Minibinder design against a zinc-dependent peptidase

The starting design is a 63-residue helical minibinder that holds its target, a zinc-dependent peptidase from the Bacteroidota/Chlorobiota group, mostly by its two ends. All structures and changes in binding described here come from computation, not from lab measurement.

Target: MSPVILVPLVPVQEEIVHELSIPLADVFHTTVVIESSIRGLVDRVYDFSRAQYNSTQLLTELLRRSDGISKILGITSVDLFIPVLTYVFGEAQLNGTVAVMSTYRLDDSIYGLPPDNIKFFERSLKEAVHELGHTFGLLHCEHYDCAMHSSTTVDDIDVKGATLCHECMRKIGIVK

Starting design: VNEFDLEGFTLDELIEYIEQLKEELKGRDIDEEDFEGYEEMDSEEAREAIERILRKYARYFAF

The two are predicted to dock like this:
């Protein structure tokens, strides 16, 4: 299995990046390392008319830092979009080397609710597994409890699991 | 939350995006009729087509 590199893209909750390492290593049966945070990279992709950050352009910026072997997950707290959507939780290269995710809409405080660190961690893990799954070649999965099941709202994330179903595990070669 | 934001696009931009979706889905198991006549659509038709394509073929997109 290709190693995974987590890249904190400032601004970001640094603690969440550290908390994801062991669970992601367990899900993908590979090593997970954290690189030094990068400042200023997300600012290059800010869109003033949207007041959001362009996720596809951020992927392109991150791709320039790829070694072509490792799976890179950029993690940031800024709000991401793709032009035809109101927002995304993340985006990935299908069967590629780079992905990005945002914790912005995973934090209950943006919905006017008290912070919930357990739920924030669970959501972040589900989203991280999802985007990394795409880099390993996984499409969206029809099983509602699989992390590869597509999600349009944070409630959709809350109803699925943080692991891959057996079929998805088989497709990426971590089980027979 | 409204997942689509298509109101700010010109017709030419919408048609171009349908072409990009068609190319991205090339080689996948799709109904060719979903892409018939898109060059003759008005803006409302093009927006509706984009939403249908993105929902119907969501499996193949990595976002």
């Amino acid at each position: 299995m290709s190693p995974v590199i987590l890249v904190p893209l400032v601004p970001v909750q640094e603690e969440i990046v550290h908390e994801l390492s062991i669970p992601l290593a367990d899900v993908f049966h590979t090593t997970v390392v954290i690189e030094s945070s990068i400042r200023g990279l997300v600012d290059r992709v800010y869109d003033f008319s949207r007041a959001q950050y362009n996720s596809t352009q951020l992927l392109t910026e991150l791709l320039r830092r790829s070694d072509g072997i490792s799976k890179i997950l950029g993690i940031t707290s800024v709000d991401l979009f793709i032009p035809v959507l109101t927002y995304v939780f993340g985006e990935a290269q299908l069967n590629g080397t780079v992905a990005v995710m945002s914790t912005y809409r995973l934090d209950d405080s943006i919905y006017g609710l008290p912070p919930d660190n357990i739920k924030f961690f669970e959501r972040s893990l589900k989203e991280a597994v999802h985007e990394l799954g795409h880099t390993f070649g996984l499409l969206h999965c029809e099983h509602y409890d699989c992390a590869m099941h597509s999600s349009t709202t944070v409630d959709d994330i809350d109803v699925k699991g943080a692991t891959l179903c057996h079929e998805c595990m088989r497709k990426i070669g971590i089980v027979k | 939350v409204n997942e689509f934001d298509l109101e700010g696009f010109t017709l030419d931009e919408l048609i171009e995006y349908i072409e990009q979706l068609k190319e991205e889905l090339k080689g996948r198991d799709i109904d060719e009729e979903d892409f018939e006549g898109y060059e003759e659509m008005d803006s409302e038709e093009a927006r509706e087509a984009i939403e249908r394509i993105l929902r119907k073929y969501a499996r193949y997109f990595a976002f």

The binder's N-terminal loop runs along a target loop, with E3 and D5 pairing backbone to backbone with target T86 and V84. D5 also forms a salt bridge with target R50. Binder F4 rests on target L85, while L6, F9 and, from the first helix, Y17 gather around target V84. At the other end, binder residues 58 to 60 finish the second helix beside target L139 and H140, and the tail, F61 to F63, reaches toward the target strand at E91 and A92.

Mutant 1. F63N is predicted to bind about as well as the starting design. The terminal phenylalanine lies against target I82, L85 and E91. Asparagine, in a different pose, touches target V88 and hydrogen-bonds with F89, G90, H130 and H140. Polar contacts may make up for the lost ring, but the swap is not kept.

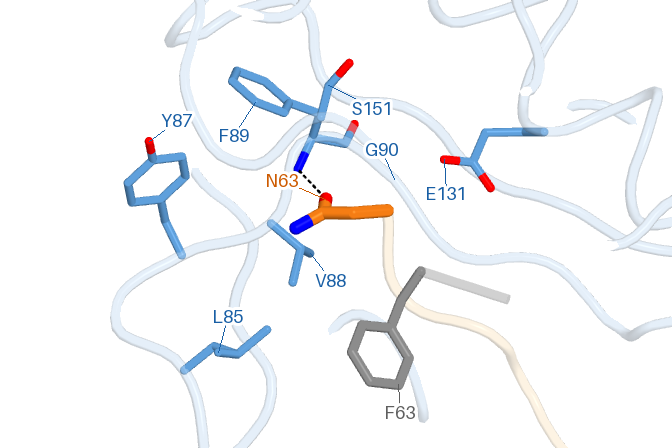
F63N near target L85, V88, F89 and G90, with the old side chain gray, the new one orange and target residues blue. Each close-up shows one of several predicted models, with close polar atoms joined by dashes; the discussion ignores those that don't recur across predictions.

Mutant 2. By the model's reckoning, F63Y is a stronger binder than the starting design. Tyrosine keeps the ring's contacts with target I82, L85 and E91, adds V88, and bonds through its backbone to H140. A ring with a polar tip seems to suit this partly hydrophobic site. This becomes the working design.

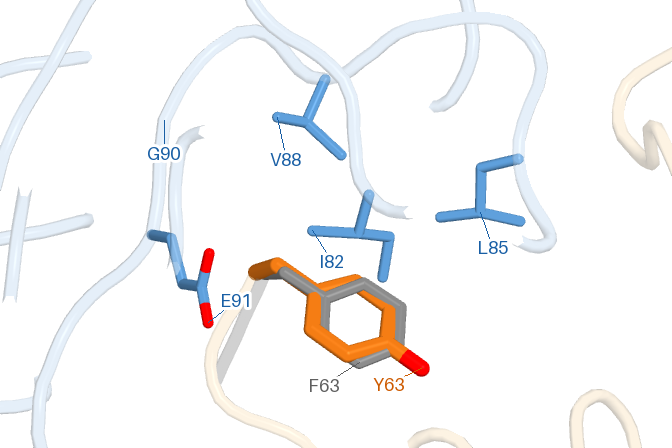
F63Y among target I82, L85, V88 and E91.

Mutant 3. With D5R/F61G/A62V/Y63A, predicted binding drops sharply, and no reliable pose emerges. Arginine replaces the acidic partner of target R50 with a like charge, the tail loses both rings, and a branched valine takes the position beside target A92. Any of these could contribute.

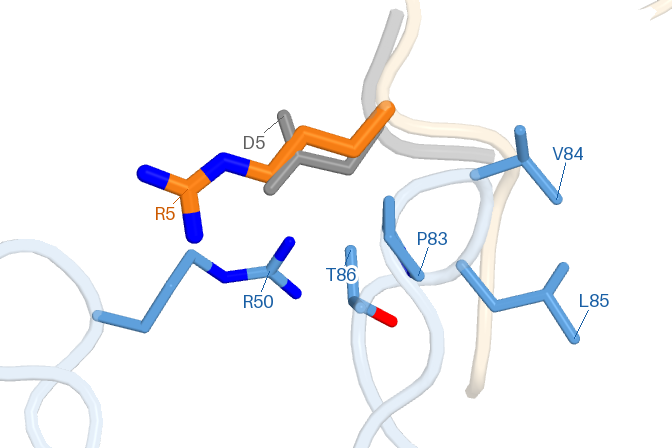
D5R beside target R50, V84 and T86.

Mutant 4. A62M is expected to perform far worse than the working design. Methionine keeps the backbone bond to target A92 and the contact with H134, but its packing moves from A92 to L94. Binder Y63 also loses its bond to target H140, which suggests that the long side chain nudges the tail out of place.

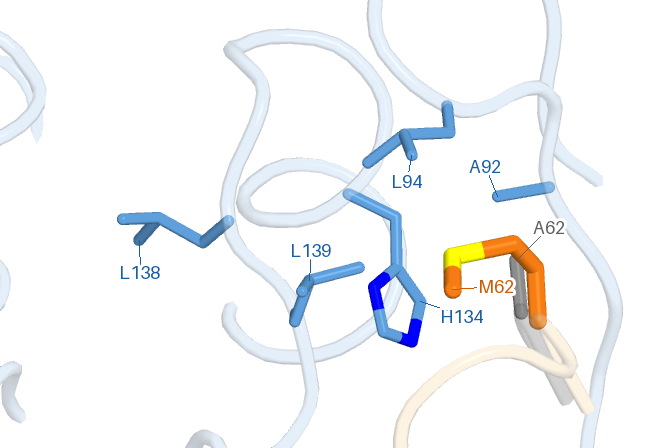
A62M near target A92, L94 and H134.

Mutant 5. F9L's modelled engagement with the target fades. Phenylalanine covers target P83 and V84, whereas leucine only grazes V84. It is still hydrophobic, but probably too short to span the patch.

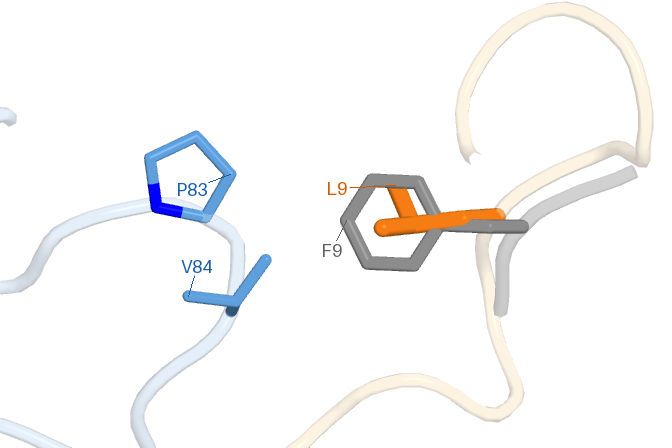
F9L beside target P83 and V84.

Mutant 6. D5W/Y17W/A58Y/A62N is judged a far poorer binder in the prediction, which cannot place it with confidence. The swaps remove the salt bridge to target R50, add bulk near V84 and H140, and put a polar group against A92 and H134. Their effects cannot be separated.

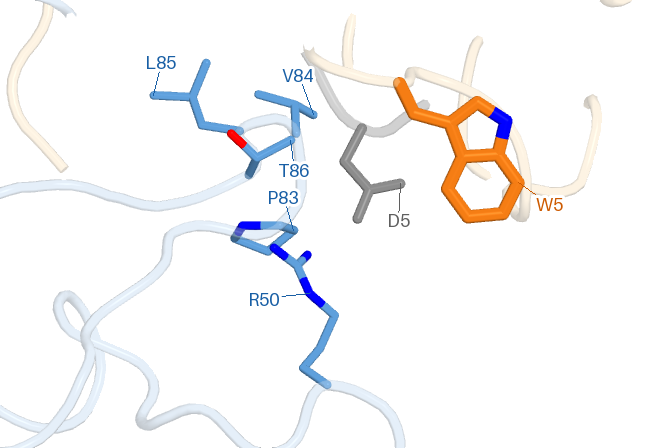
D5W near target R50, V84 and T86, with the mutant laid onto the earlier design's pose.

Mutant 7. The model makes E3F a weaker binder than the working design. Phenylalanine keeps the backbone pairing with target T86 and the contact with T152, and adds packing on L85 and another bond to T86. These contacts do not explain the decline.

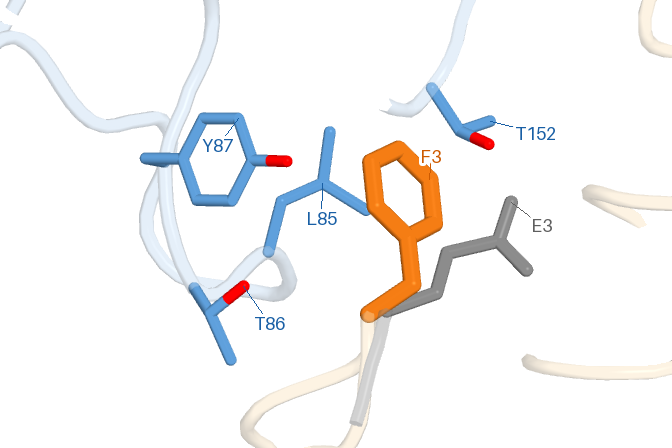
E3F near target L85, T86 and T152.

Mutant 8. For N2K/F9R/R59P/F61H, computed binding goes down steeply, leaving no trustworthy pose. Arginine puts a charge where F9 covers hydrophobic target P83 and V84. Proline lacks a backbone NH and could disturb both the helix end and its pairing with target H140. Both are plausible causes, though neither is tested alone.

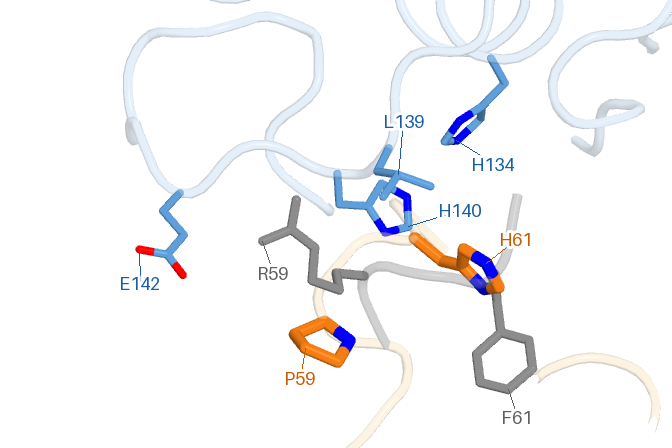
R59P and F61H near target H134, L139 and H140, with the mutant laid onto the earlier design's pose.

Mutant 9. F61A performs far worse than the working design in the model. The phenylalanine only brushes target H134 and H140, yet without it the binder takes another pose, in which residue 61 pairs with the backbone of target A92, as residue 62 did before. The large side chain may help hold the tail in register.

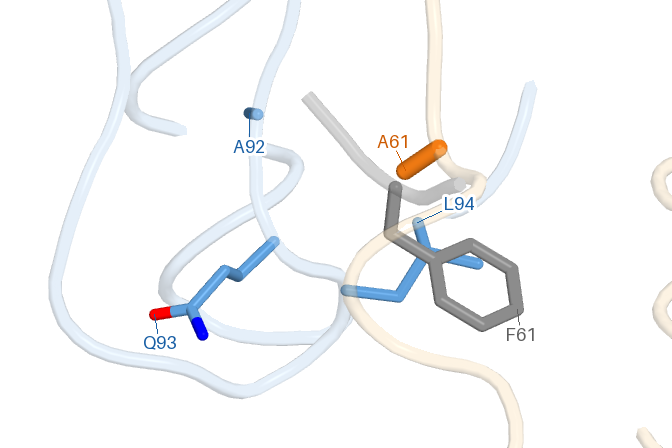
F61A near target A92, Q93 and L94, with the old binder laid onto the new pose.

Mutant 10. Y63R's hold on the target is predicted to weaken. In an altered pose, arginine still lies on target I82 and L85 but leaves V88 and E91, and its backbone bonds to H130 instead of H140. No salt bridge to E91 appears, and the flexible chain likely fills the site less well than tyrosine.

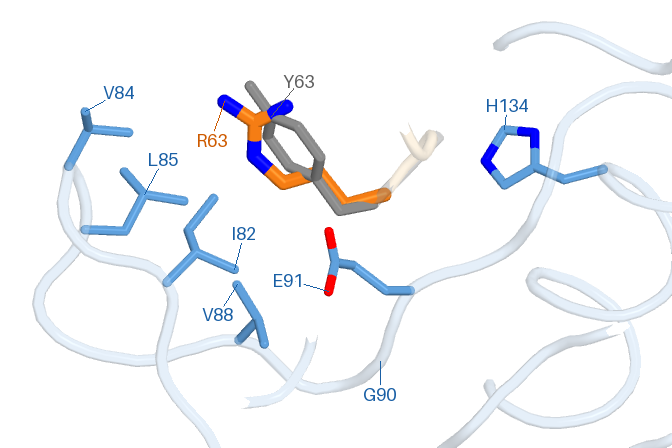
Y63R among target I82, L85, V88 and E91.

Mutant 11. Y60D is judged to bind far worse in the model, with no dependable pose. The tyrosine rests on target L139, and a short, charged aspartate is probably a poor cover for that hydrophobic side chain.

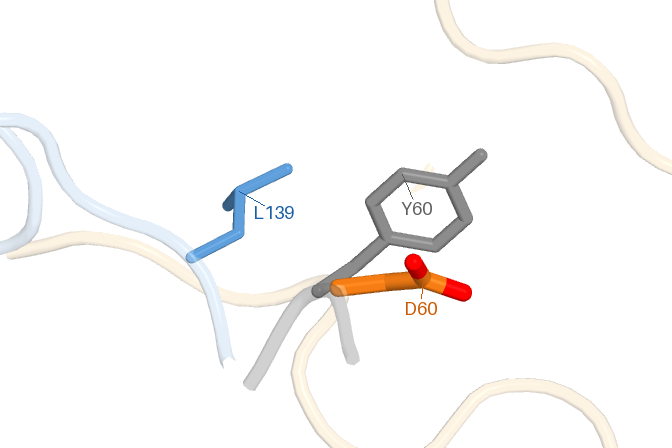
Y60D beside target L139, with the mutant laid onto the earlier design's pose.

Mutant 12. By the model's estimate, L54M/F61L/A62P/Y63L is about as good a binder as the working design. M54 settles onto target V84 as binder F9 loses it, and L61 stays as peripheral as phenylalanine was. P62 keeps alanine's contacts and adds target L94, while L63 gives up target L85 and V88 but gains a backbone bond to H130. Gains and losses may cancel, and none of the swaps is kept.

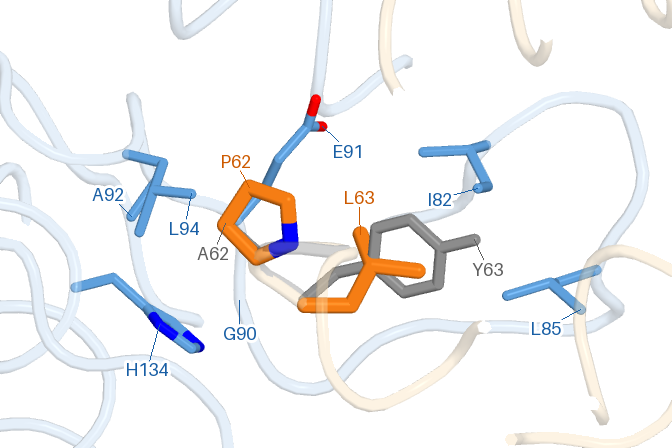
Y63L and A62P near target I82, L85, E91, A92, L94 and H134.

Mutant 13. With D5N, predicted binding goes up. Asparagine gives up the salt bridge to target R50, keeps the backbone pairing with V84 and the contact with T86, and adds L85. A neutral side chain of the same size may be easier to tuck against this loop. D5N joins F63Y in the working design.

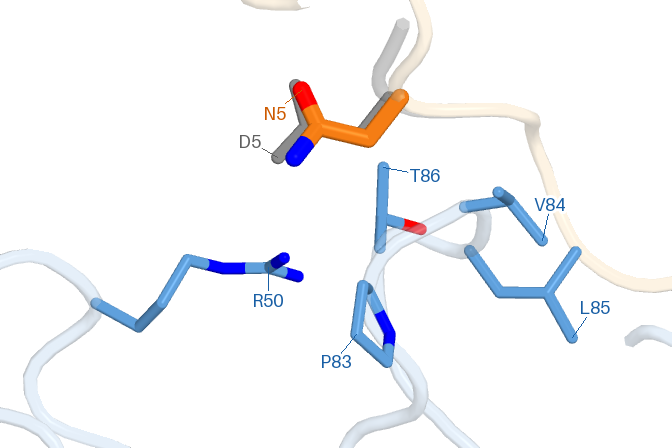
D5N beside target R50, V84, L85 and T86.

Mutant 14. R59K is expected to perform on par with the working design. Lysine keeps the packing on target L139 and the backbone pairing with H140. It drops arginine's side-chain bond to the H140 backbone, but also avoids its close approach to the like-charged target K171. The trade seems even, and arginine stays.

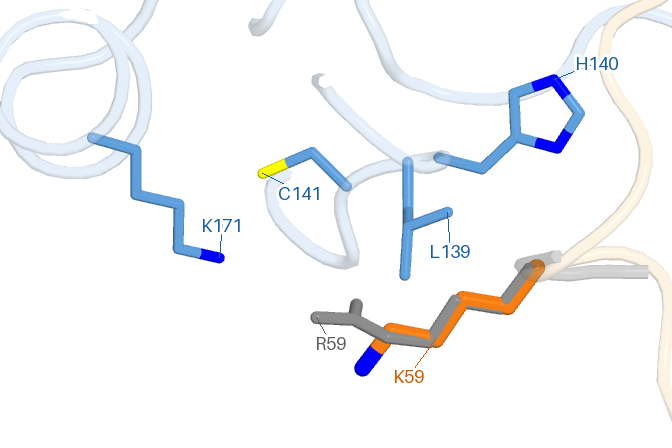
R59K near target L139, H140 and K171.

Mutant 15. N2I/R28M/R59K/Y63L's computed engagement with the target falls off. I2 and M28 make only glancing contacts, K59 behaves as it does alone, and L63 again misses target L85 and V88. Binder N5 also loses its contact with target T86, and F61 its backbone bond to H140. The missing tyrosine is a reasonable suspect, but is not isolated.

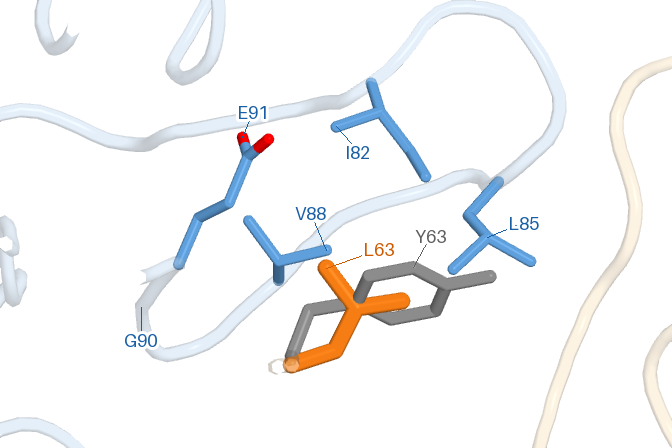
Y63L among target I82, L85, V88 and E91.

Mutant 16. F4L is judged weaker than the working design in the prediction. Phenylalanine sits against target L85, while leucine only skims V84, L85 and T86. As at binder position 9, the broad ring seems to give coverage that leucine cannot.

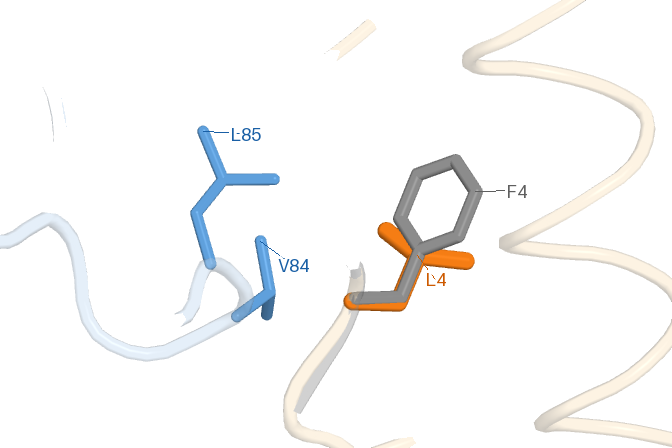
F4L beside target V84 and L85.

Mutant 17. By the model's reckoning, V1G/L6F/A58W/A62P binds more strongly than the working design. Position 1 still makes no lasting contact, and F6 stays on target V84. W58 keeps the backbone bond to target H140 and adds packing on H140 and L85, while P62 adds target L94. Elsewhere, binder Y17 gains a bond to the target P83 backbone, I50 reaches target V84 and Y63 bonds to target H130, although N5 loses target L85 and F61 its bond to H140. Broader hydrophobic coverage is a likely reason, but no single swap can take the credit. All four are kept.

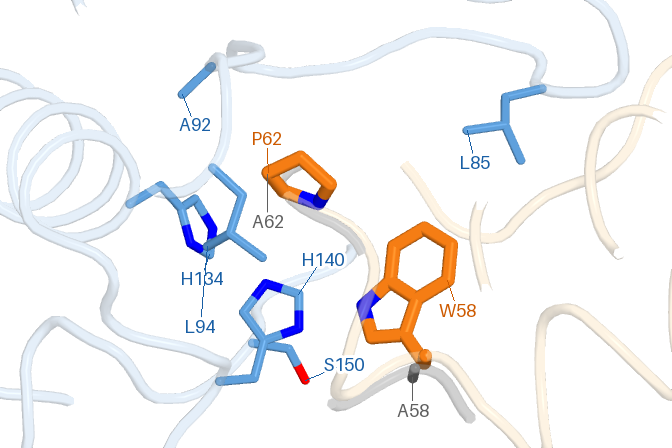
A62P and A58W near target L85, A92, L94, H134 and H140.

The best design overall is V1G/D5N/L6F/A58W/A62P/F63Y. Its interface is modelled with confidence, and it is predicted to bind far better than the starting design.

Final design: GNEFNFEGFTLDELIEYIEQLKEELKGRDIDEEDFEGYEEMDSEEAREAIERILRKYWRYFPY

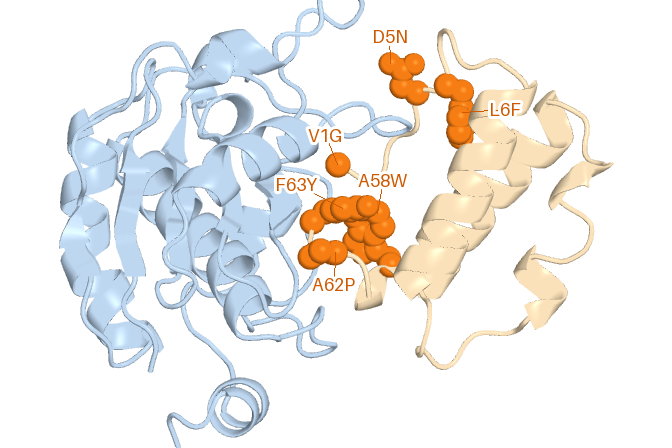
The whole final complex, with the target pale blue, the binder pale orange and side chains that differ from the start as orange spheres.

The predictions favor a binder that grips this target at both ends. Along the target loop from P83 to T86, they favor backbone pairing from binder positions 3 and 5, glutamate over phenylalanine at 3, and asparagine over aspartate at 5, even at the cost of a salt bridge. Phenylalanine beats leucine at 4 and 9, with F6 and Y17 completing the cover over target V84.

At the binder's C-terminal end, they favor Y60 on target L139, arginine or lysine at 59 paired with the target H140 backbone, and a sizeable hydrophobic residue at 61. Position 62 suits a compact alanine or proline bonded to target A92, and 63 does best with tyrosine against target I82, L85 and E91. W58 on target L85 and H140 belongs to the best design, though, like F6 and P62, it is supported only in combination. The swaps the predictions most clearly warn against are a long side chain at 62, shrinking 61 to alanine, and aspartate at 60.